The starting design was a 119-residue nanobody (VHH) directed at an FeS cluster biogenesis domain-containing protein from Liquorilactobacillus.

Target sequence: MFLKITPAVQKRLNKYLKQPALKVLLNFDDGVGLYSRVQATCSLEVNFNLIIVNSSADLTDFDSQVNTSMGSFLIKGYSKEFLDEKNRLFLTKFGSLCLTGDRTGLIANNLPIIDLSQTTEKPKIGLEPIDEIAN

Starting binder sequence: DVQLVESGGGLVQAGGSLRLSCAASGFTFSRYTMYWGRQAPGKGREWVSLINPNGLITAYAKSVKGRFTISRDNAKNTLYLQMNNLKPEDTALYYCARPQPRLGFLLLWGQGTQVTVSS

Here is the predicted structure of the unmutated complex.
Amino acid sequence: MFLKITPAVQKRLNKYLKQPALKVLLNFDDGVGLYSRVQATCSLEVNFNLIIVNSSADLTDFDSQVNTSMGSFLIKGYSKEFLDEKNRLFLTKFGSLCLTGDRTGLIANNLPIIDLSQTTEKPKIGLEPIDEIAN
Amino acid sequence: DVQLVESGGGLVQAGGSLRLSCAASGFTFSRYTMYWGRQAPGKGREWVSLINPNGLITAYAKSVKGRFTISRDNAKNTLYLQMNNLKPEDTALYYCARPQPRLGFLLLWGQGTQVTVSS
């Protein structure tokens, strides 16, 4: 299983991946765990997002990883059910992040990048979006 | 075809209990976080509870925490909601759901089972 990250997305992620203490989560936001927005907003919408965390993060739910063209991202192991053997993360012409698989096609659109790299506390019930469009 | 079929609703007096079931078919049930939601008359649908694939992590809406218990039996492809100390405000159509990530942000919902709590 592999995730190709296009050059446009790499440009957005490079500032995080240059910092060895930071990790990237490919997070299936299904309401499970401390990093889920579904619980925090009482939303019934699920999706993938990207979360940037530091060494203080609670990674209990992120028990697996996916190899990418930028190293390994952490993942909830059971969310691999929604991925293919070859996956791609890219920007649309409108600047939105999209995740596709070679068999599935569109897996998720409008993935936010959530920057928790400066967070020193565990989240209580969810995450605030940063600004997916401005990045 | 993916199907979610809820059952076990009915009329119950306040303080009573009900156990809802959701029979799942057409997908690998044990790989999905599952949800209960409800819709009261004149209101939007709200989430009630969730349970992760292996059943070890659960969460509840504030209004039901301590009274409702979600569970699953992966061998029987069945999701449950044990509802205790029922109140009139729990009156709603109750739905189970699973994720549909490749269809955007929408959950796949069942048809629902009616719960009516009389005072």
């Amino acid at each position: 299983m592999f995730l190709k990250i296009t050059p446009a997305v790499q440009k957005r992620l490079n500032k995080y991946l240059k910092q060895p203490a930071l990790k990237v989560l490919l997070n299936f936001d299904d309401g499970v765990g401390l990093y889920s927005r579904v619980q925090a907003t009482c939303s019934l919408e699920v999706n993938f997002n990207l979360i940037i965390v530091n060494s203080s993060a609670d990674l209990t739910d992120f028990d697996s990883q996916v190899n990418t063209s930028m190293g390994s991202f952490l993942i909830k192991g059971y969310s691999k059910e929604f991925l293919d053997e070859k996956n791609r993360l890219f920007l649309t012409k409108f600047g939105s992040l999209c995740l596709t698989g070679d068999r599935t096609g569109l897996i998720a659109n409008n993935l936010p990048i959530i920057d928790l790299s400066q967070t020193t506390e565990k989240p209580k019930i969810g995450l605030e979006p940063i600004d997916e469009i401005a990045n | 075809d993916v199907q979610l079929v809820e059952s076990g609703g009915g009329l119950v007096q306040a303080g009573g209990s009900l156990r809802l079931s959701c029979a799942a078919s057409g997908f690998t049930f044990s790989r999905y976080t599952m949800y209960w939601g409800r819709q009261a008359p004149g209101k939007g649908r709200e989430w009630v509870s969730l349970i992760n694939p292996n059943g070890l992590i659960t969460a509840y809406a504030k209004s039901v925490k301590g009274r409702f218990t979600i569970s699953r039996d992966n061998a029987k492809n069945t999701l449950y909601l044990q509802m205790n100390n029922l109140k009139p405000e729990d009156t709603a159509l109750y739905y189970c759901a699973r994720p549909q990530p490749r269809l955007g942000f929408l959950l796949l919902w069942g048809q629902g089972t009616q719960v009516t709590v009389s005072s």

Every statement about binding here, like every structure, came from computation rather than measurement. Residues were numbered sequentially along each chain, not by an antibody scheme.

All three binding loops met the target. In CDR1, Arg31 formed a salt bridge with target Glu81, while Thr33 and Tyr35 hydrogen-bonded to target Asp30. CDR2 lay against the target's Gly31, Val32 and Tyr78. CDR3 reached target Phe28 and Phe82 and made backbone hydrogen bonds with target Val46 and Ile107. The framework's Trp47 and Trp109 rested on target Leu44.

Each trial was made from, and compared with, the best design so far, called the reference.

## Trial 1: Y32F/L50F

Binder Tyr32, which lay against the target's helical Glu81 and Phe82, and Leu50, which touched target Gly31, both became phenylalanine. The variant was predicted to bind worse. It could not be placed reliably, and the effects of the lost hydroxyl and the added bulk could not be separated.

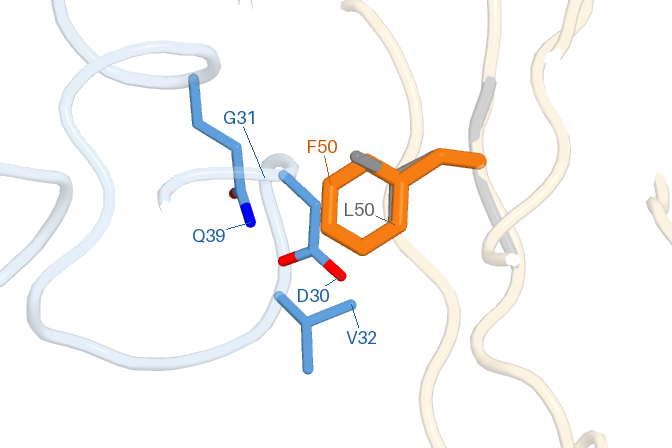
L50F laid onto the reference pose, with the old side chain gray, the new one orange, and target Asp30, Gly31, Val32 and Gln39 blue. Only one of the repeated predictions is pictured each time, with dashes for its possible hydrogen bonds; the description keeps to bonds found in a majority of the models.

## Trial 2: T33Y

Binder Thr33, which hydrogen-bonded to target Asp30 and nestled against it and Val32, became tyrosine. Predicted binding was weaker. No dependable structure emerged, but the large ring probably could not reproduce threonine's close fit.

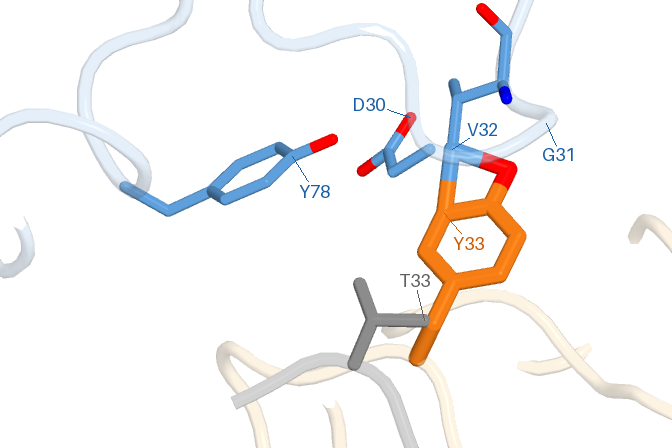
T33Y beside target Asp30, Gly31, Val32 and Tyr78.

## Trial 3: Y32H

Histidine replaced binder Tyr32, the ring lying against target Glu81 and Phe82. This was predicted to stabilize the complex, and the variant became the reference. His32 kept both partners, while binder Tyr35 gained contact with target Leu44, and Trp47 with target Ala40. A smaller polar ring may have suited the nearby glutamate and let the binder settle closer.

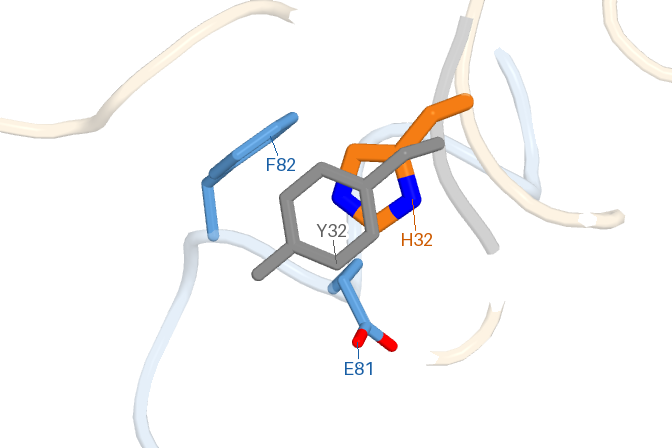
Y32H beside target Glu81 and Phe82.

## Trial 4: T33N

Binder Thr33, the hydrogen-bond partner of target Asp30, became asparagine. The replacement was predicted to diminish binding sharply, and the pose was uncertain. An amide can also form hydrogen bonds, but its different reach and shape may not have matched this target loop.

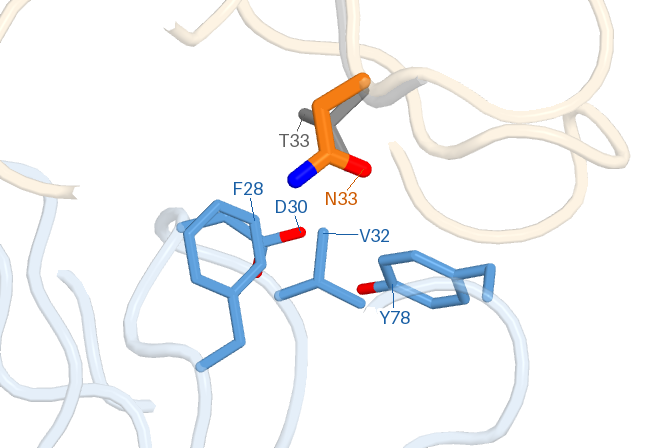
T33N laid onto the reference pose, near target Phe28, Asp30, Val32 and Tyr78.

## Trial 5: P99Y/F105H

In CDR3, Pro99, which touched target Phe28, became tyrosine, and Phe105, which lay over target Val46, Asn47 and Ala108, became histidine. Predicted binding was far weaker, with no trustworthy placement. Losing proline's constraint on the loop or adding polarity to a hydrophobic contact could have been responsible, but neither replacement was tested alone.

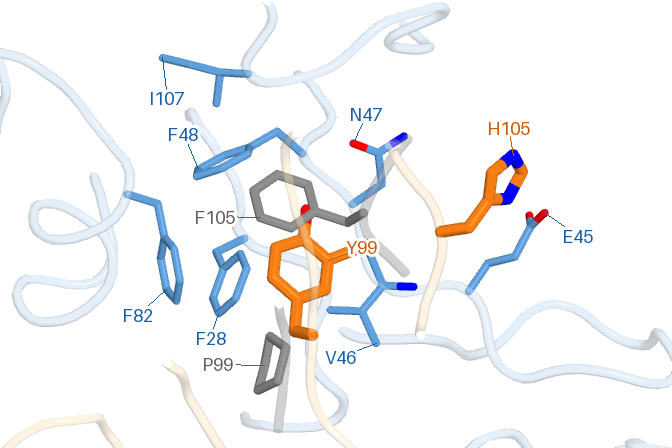
P99Y/F105H among target residues including Phe28, Val46, Asn47 and Phe82.

## Trial 6: P53R

Arginine replaced binder Pro53, which rested against target Tyr78. Predicted binding was essentially unchanged, so the reference stood. Arg53 still met Tyr78 in a shifted pose. Binder Tyr35 gained packing against target Asp30 and Val46, while His32 lost target Glu81 and Trp47 lost target Ala40. These changes may have cancelled out.

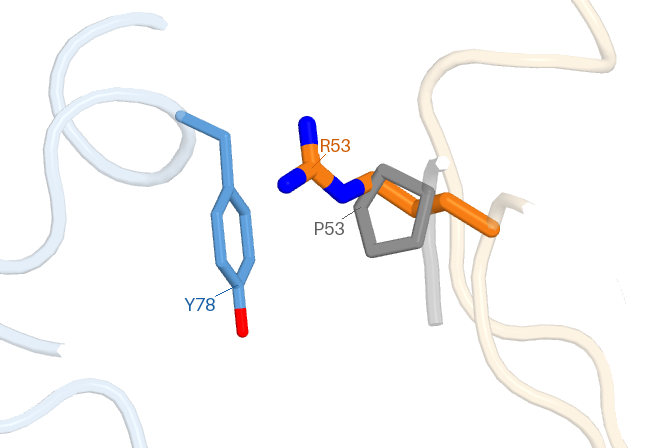
P53R beside target Tyr78.

## Trial 7: L50V

Binder Leu50, in contact with target Gly31, was shortened to valine. The variant was predicted to bind about equally well and was not carried forward. Val50 met target Val32 instead, binder Thr33 lost that same partner, and Tyr35 gained packing against target Asp30. Contacts along the loop seemed merely to have been redistributed.

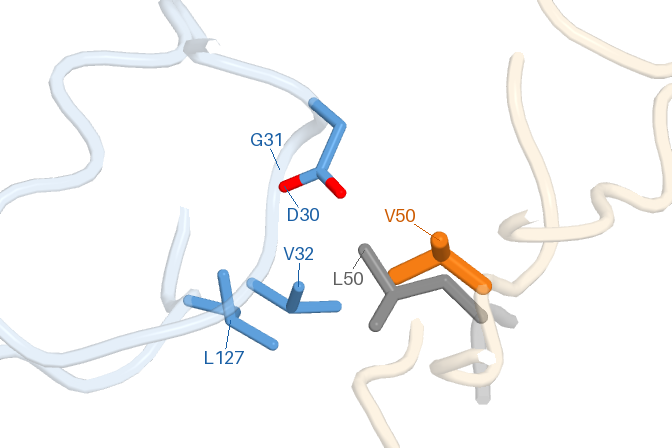
L50V near target Asp30, Gly31, Val32 and Leu127.

## Trial 8: R98G

Binder Arg98, which only grazed target Phe82, became glycine. This was predicted to destabilize the complex greatly, and no reliable pose was found. So slight a contact did not explain the loss. Arginine may have supported the base of CDR3, where flexible glycine could have loosened the loop.

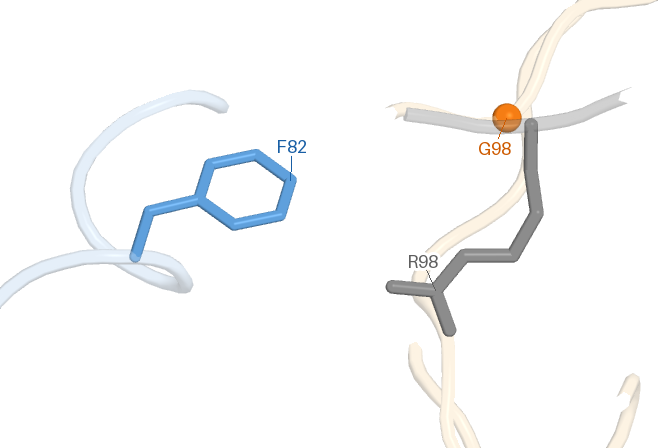
R98G near target Phe82.

## Trial 9: T33S

Serine replaced binder Thr33, keeping a hydroxyl but removing a methyl group beside target Asp30 and Val32. The variant was predicted to bind far worse, and its contacts could not be established. A hydroxyl alone was apparently insufficient. Taken with the tyrosine and asparagine results, this suggested that threonine's compact branch both filled the space and oriented the hydrogen bond.

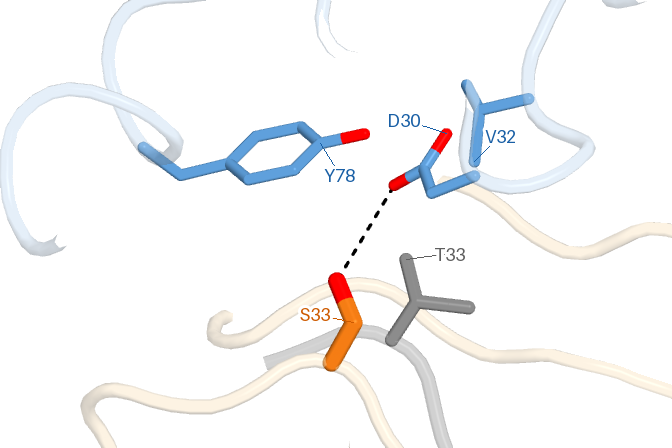
T33S beside target Asp30, Val32 and Tyr78.

## Trial 10: N52L

In CDR2, Asn52 lay against target Val32 and was exchanged for leucine, of similar size but nonpolar. Predicted binding became much weaker, leaving the pose in doubt. Although its neighbour was hydrophobic, the amide may have been needed to shape the binder's own loop.

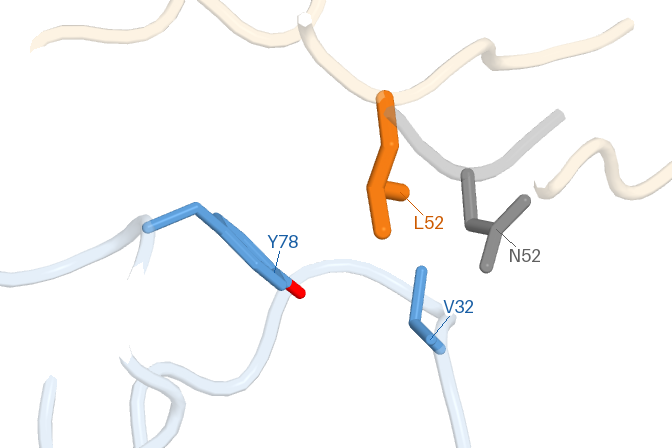
N52L near target Val32 and Tyr78.

## Trial 11: N52I

The same binder Asn52, next to target Val32, became isoleucine, which branches closer to the backbone. This too was predicted to diminish binding severely, again without a dependable structure. Two differently shaped hydrophobic residues had fared alike, pointing to the missing amide as the likely cause.

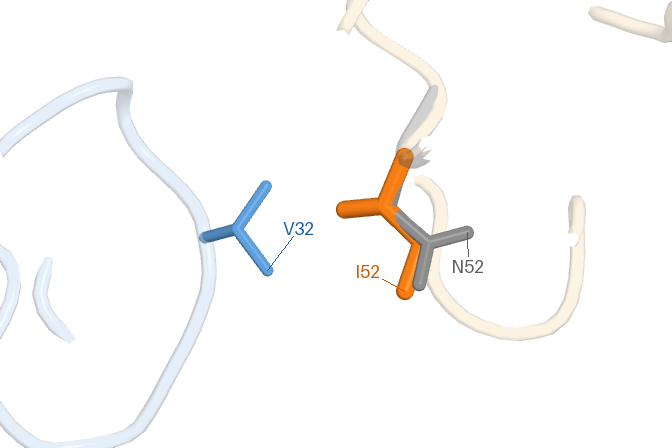
N52I laid onto the reference pose, beside target Val32.

## Trial 12: L107N

Binder Leu107, which sat against target Leu44 and Val46, became asparagine. The variant was predicted to bind much worse. Its placement was unresolved, but an amide between these nonpolar side chains would probably have given up water without gaining hydrogen bonds in return.

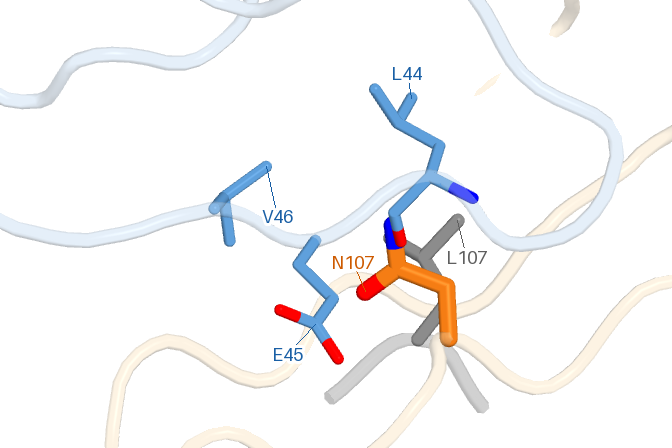
L107N beside target Leu44, Glu45 and Val46.

## Trial 13: I57Y

Tyrosine replaced binder Ile57, which in the reference only brushed target Val32. The replacement was predicted to boost binding greatly, and it joined Y32H in the new reference. Tyr57 lay against target Val32 and Gly33 and hydrogen-bonded to the Gly33 backbone. The pose shifted, adding packing of binder Tyr35 against target Asp30 and of Trp47 against target Cys42. Glycine leaves its backbone accessible, which probably suited a long, flat side chain with a polar tip.

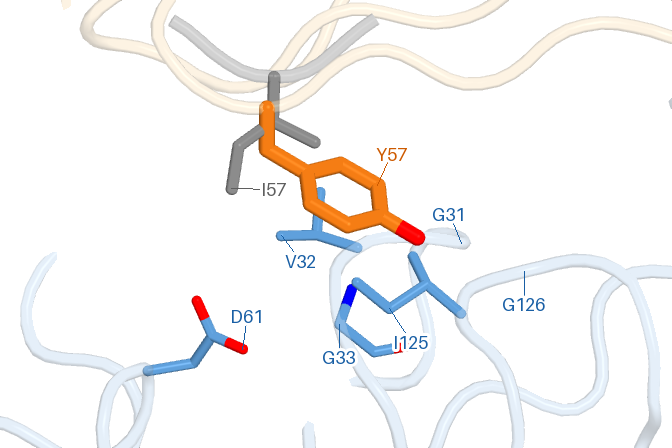
I57Y among target residues including Gly31, Val32 and Gly33.

## Trial 14: P101M/F105G

Binder Pro101, which touched target Phe82, became methionine. Binder Phe105, by now in contact with target Phe28, Val46, Asn47, Phe48, Ile107 and Ala108, became glycine. Predicted binding was stronger, and both replacements entered the reference.

In a shifted pose, Met101 reached target Phe28, Phe48 and Phe82, and Gly105 made a backbone-to-backbone hydrogen bond with target Val46. Binder Leu106 gained target Glu45, while His32 lost target Phe82 and Trp47 lost target Cys42. Flexible methionine fits well among aromatic rings, and removing the binder's phenylalanine may have made room for it. Neither replacement could be credited alone.

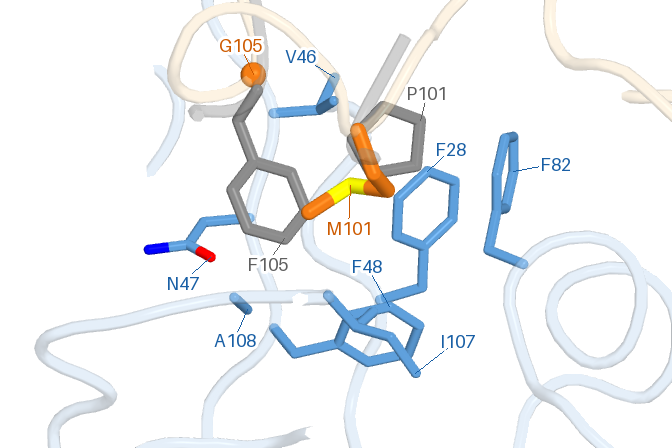
P101M/F105G among target residues including Phe28, Val46, Phe48 and Phe82.

## Trial 15: L50T/R98V

Binder Leu50, against target Gly31, became threonine, and Arg98, at the edge of target Phe82, became valine. Together they were predicted to destabilize the complex. Thr50 only skimmed target Val32 and Val98 made no consistent target contact, although binder His32 regained target Phe82. Poorer packing at position 50, weaker support for CDR3, or both could have been responsible.

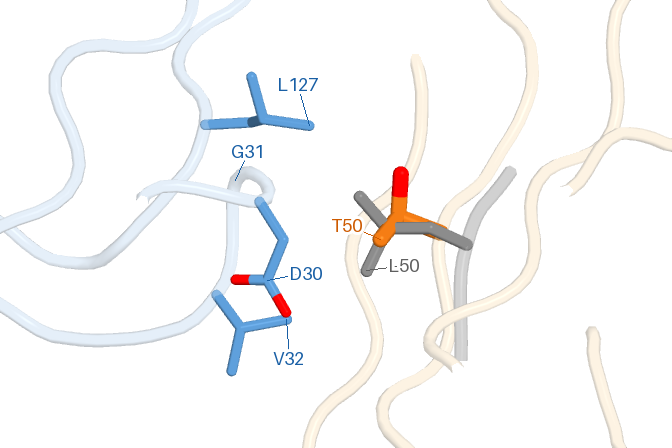
L50T near target Asp30, Gly31, Val32 and Leu127.

## Trial 16: Y35D

Aspartate replaced binder Tyr35, which hydrogen-bonded to the backbone of target Asp30. Predicted binding was far weaker, and no convincing pose remained. The shorter side chain probably could not make that bond, and it may also have been repelled by Asp30's negative charge.

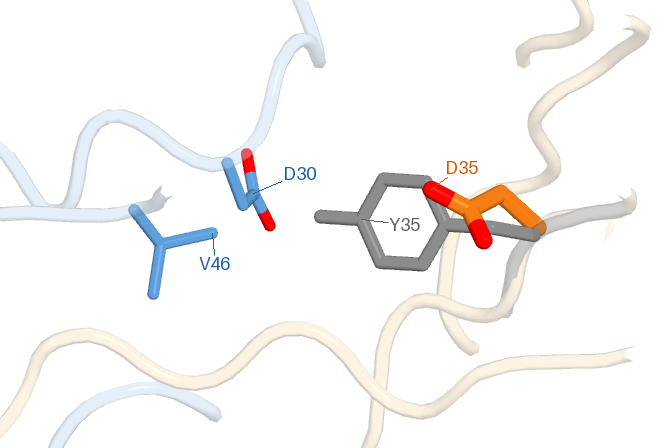
Y35D laid onto the reference pose, near target Asp30 and Val46.

## What the predictions favored

The best design carried Y32H/I57Y/P101M/F105G. It was predicted to bind far better than the starting design, and its interface was modelled with confidence.

Final binder sequence: DVQLVESGGGLVQAGGSLRLSCAASGFTFSRHTMYWGRQAPGKGREWVSLINPNGLYTAYAKSVKGRFTISRDNAKNTLYLQMNNLKPEDTALYYCARPQMRLGGLLLWGQGTQVTVSS

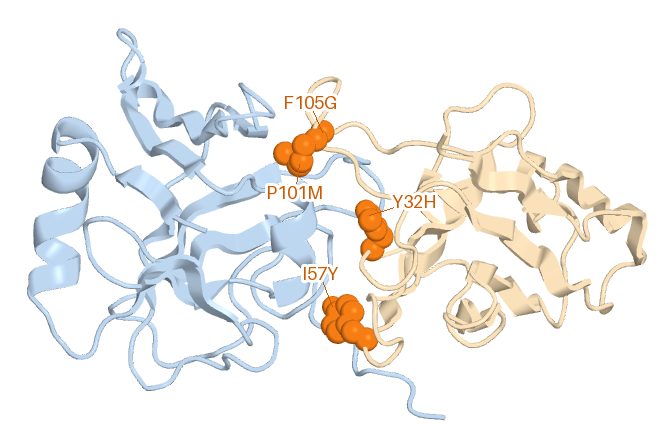
The final complex, with the target pale blue, the binder pale orange and the side chains that differ from the start as orange spheres.

Along the target loop from Asp30 to Gly33, the predictions favored close packing combined with hydrogen bonds, supplied by threonine at binder position 33 and tyrosines at 35 and 57. Asparagine was preferred at 52, while either leucine or valine served at 50. At the target's helical residues, binder Arg31 paired with target Glu81, histidine was favored over tyrosine at binder position 32, and 53 tolerated proline or arginine.

The target's hydrophobic surfaces were best matched by nonpolar side chains. Binder Met101, introduced together with Gly105, met the target's Phe28, Phe48 and Phe82, while binder Trp47, Leu107 and Trp109 covered target Leu44.

The predictions disfavored even conservative replacement of binder Thr33, as well as branched hydrophobic residues at 52, aspartate at 35, asparagine at 107 and the P99Y/F105H pair. They also favored keeping binder Arg98, despite how little of the target it touched.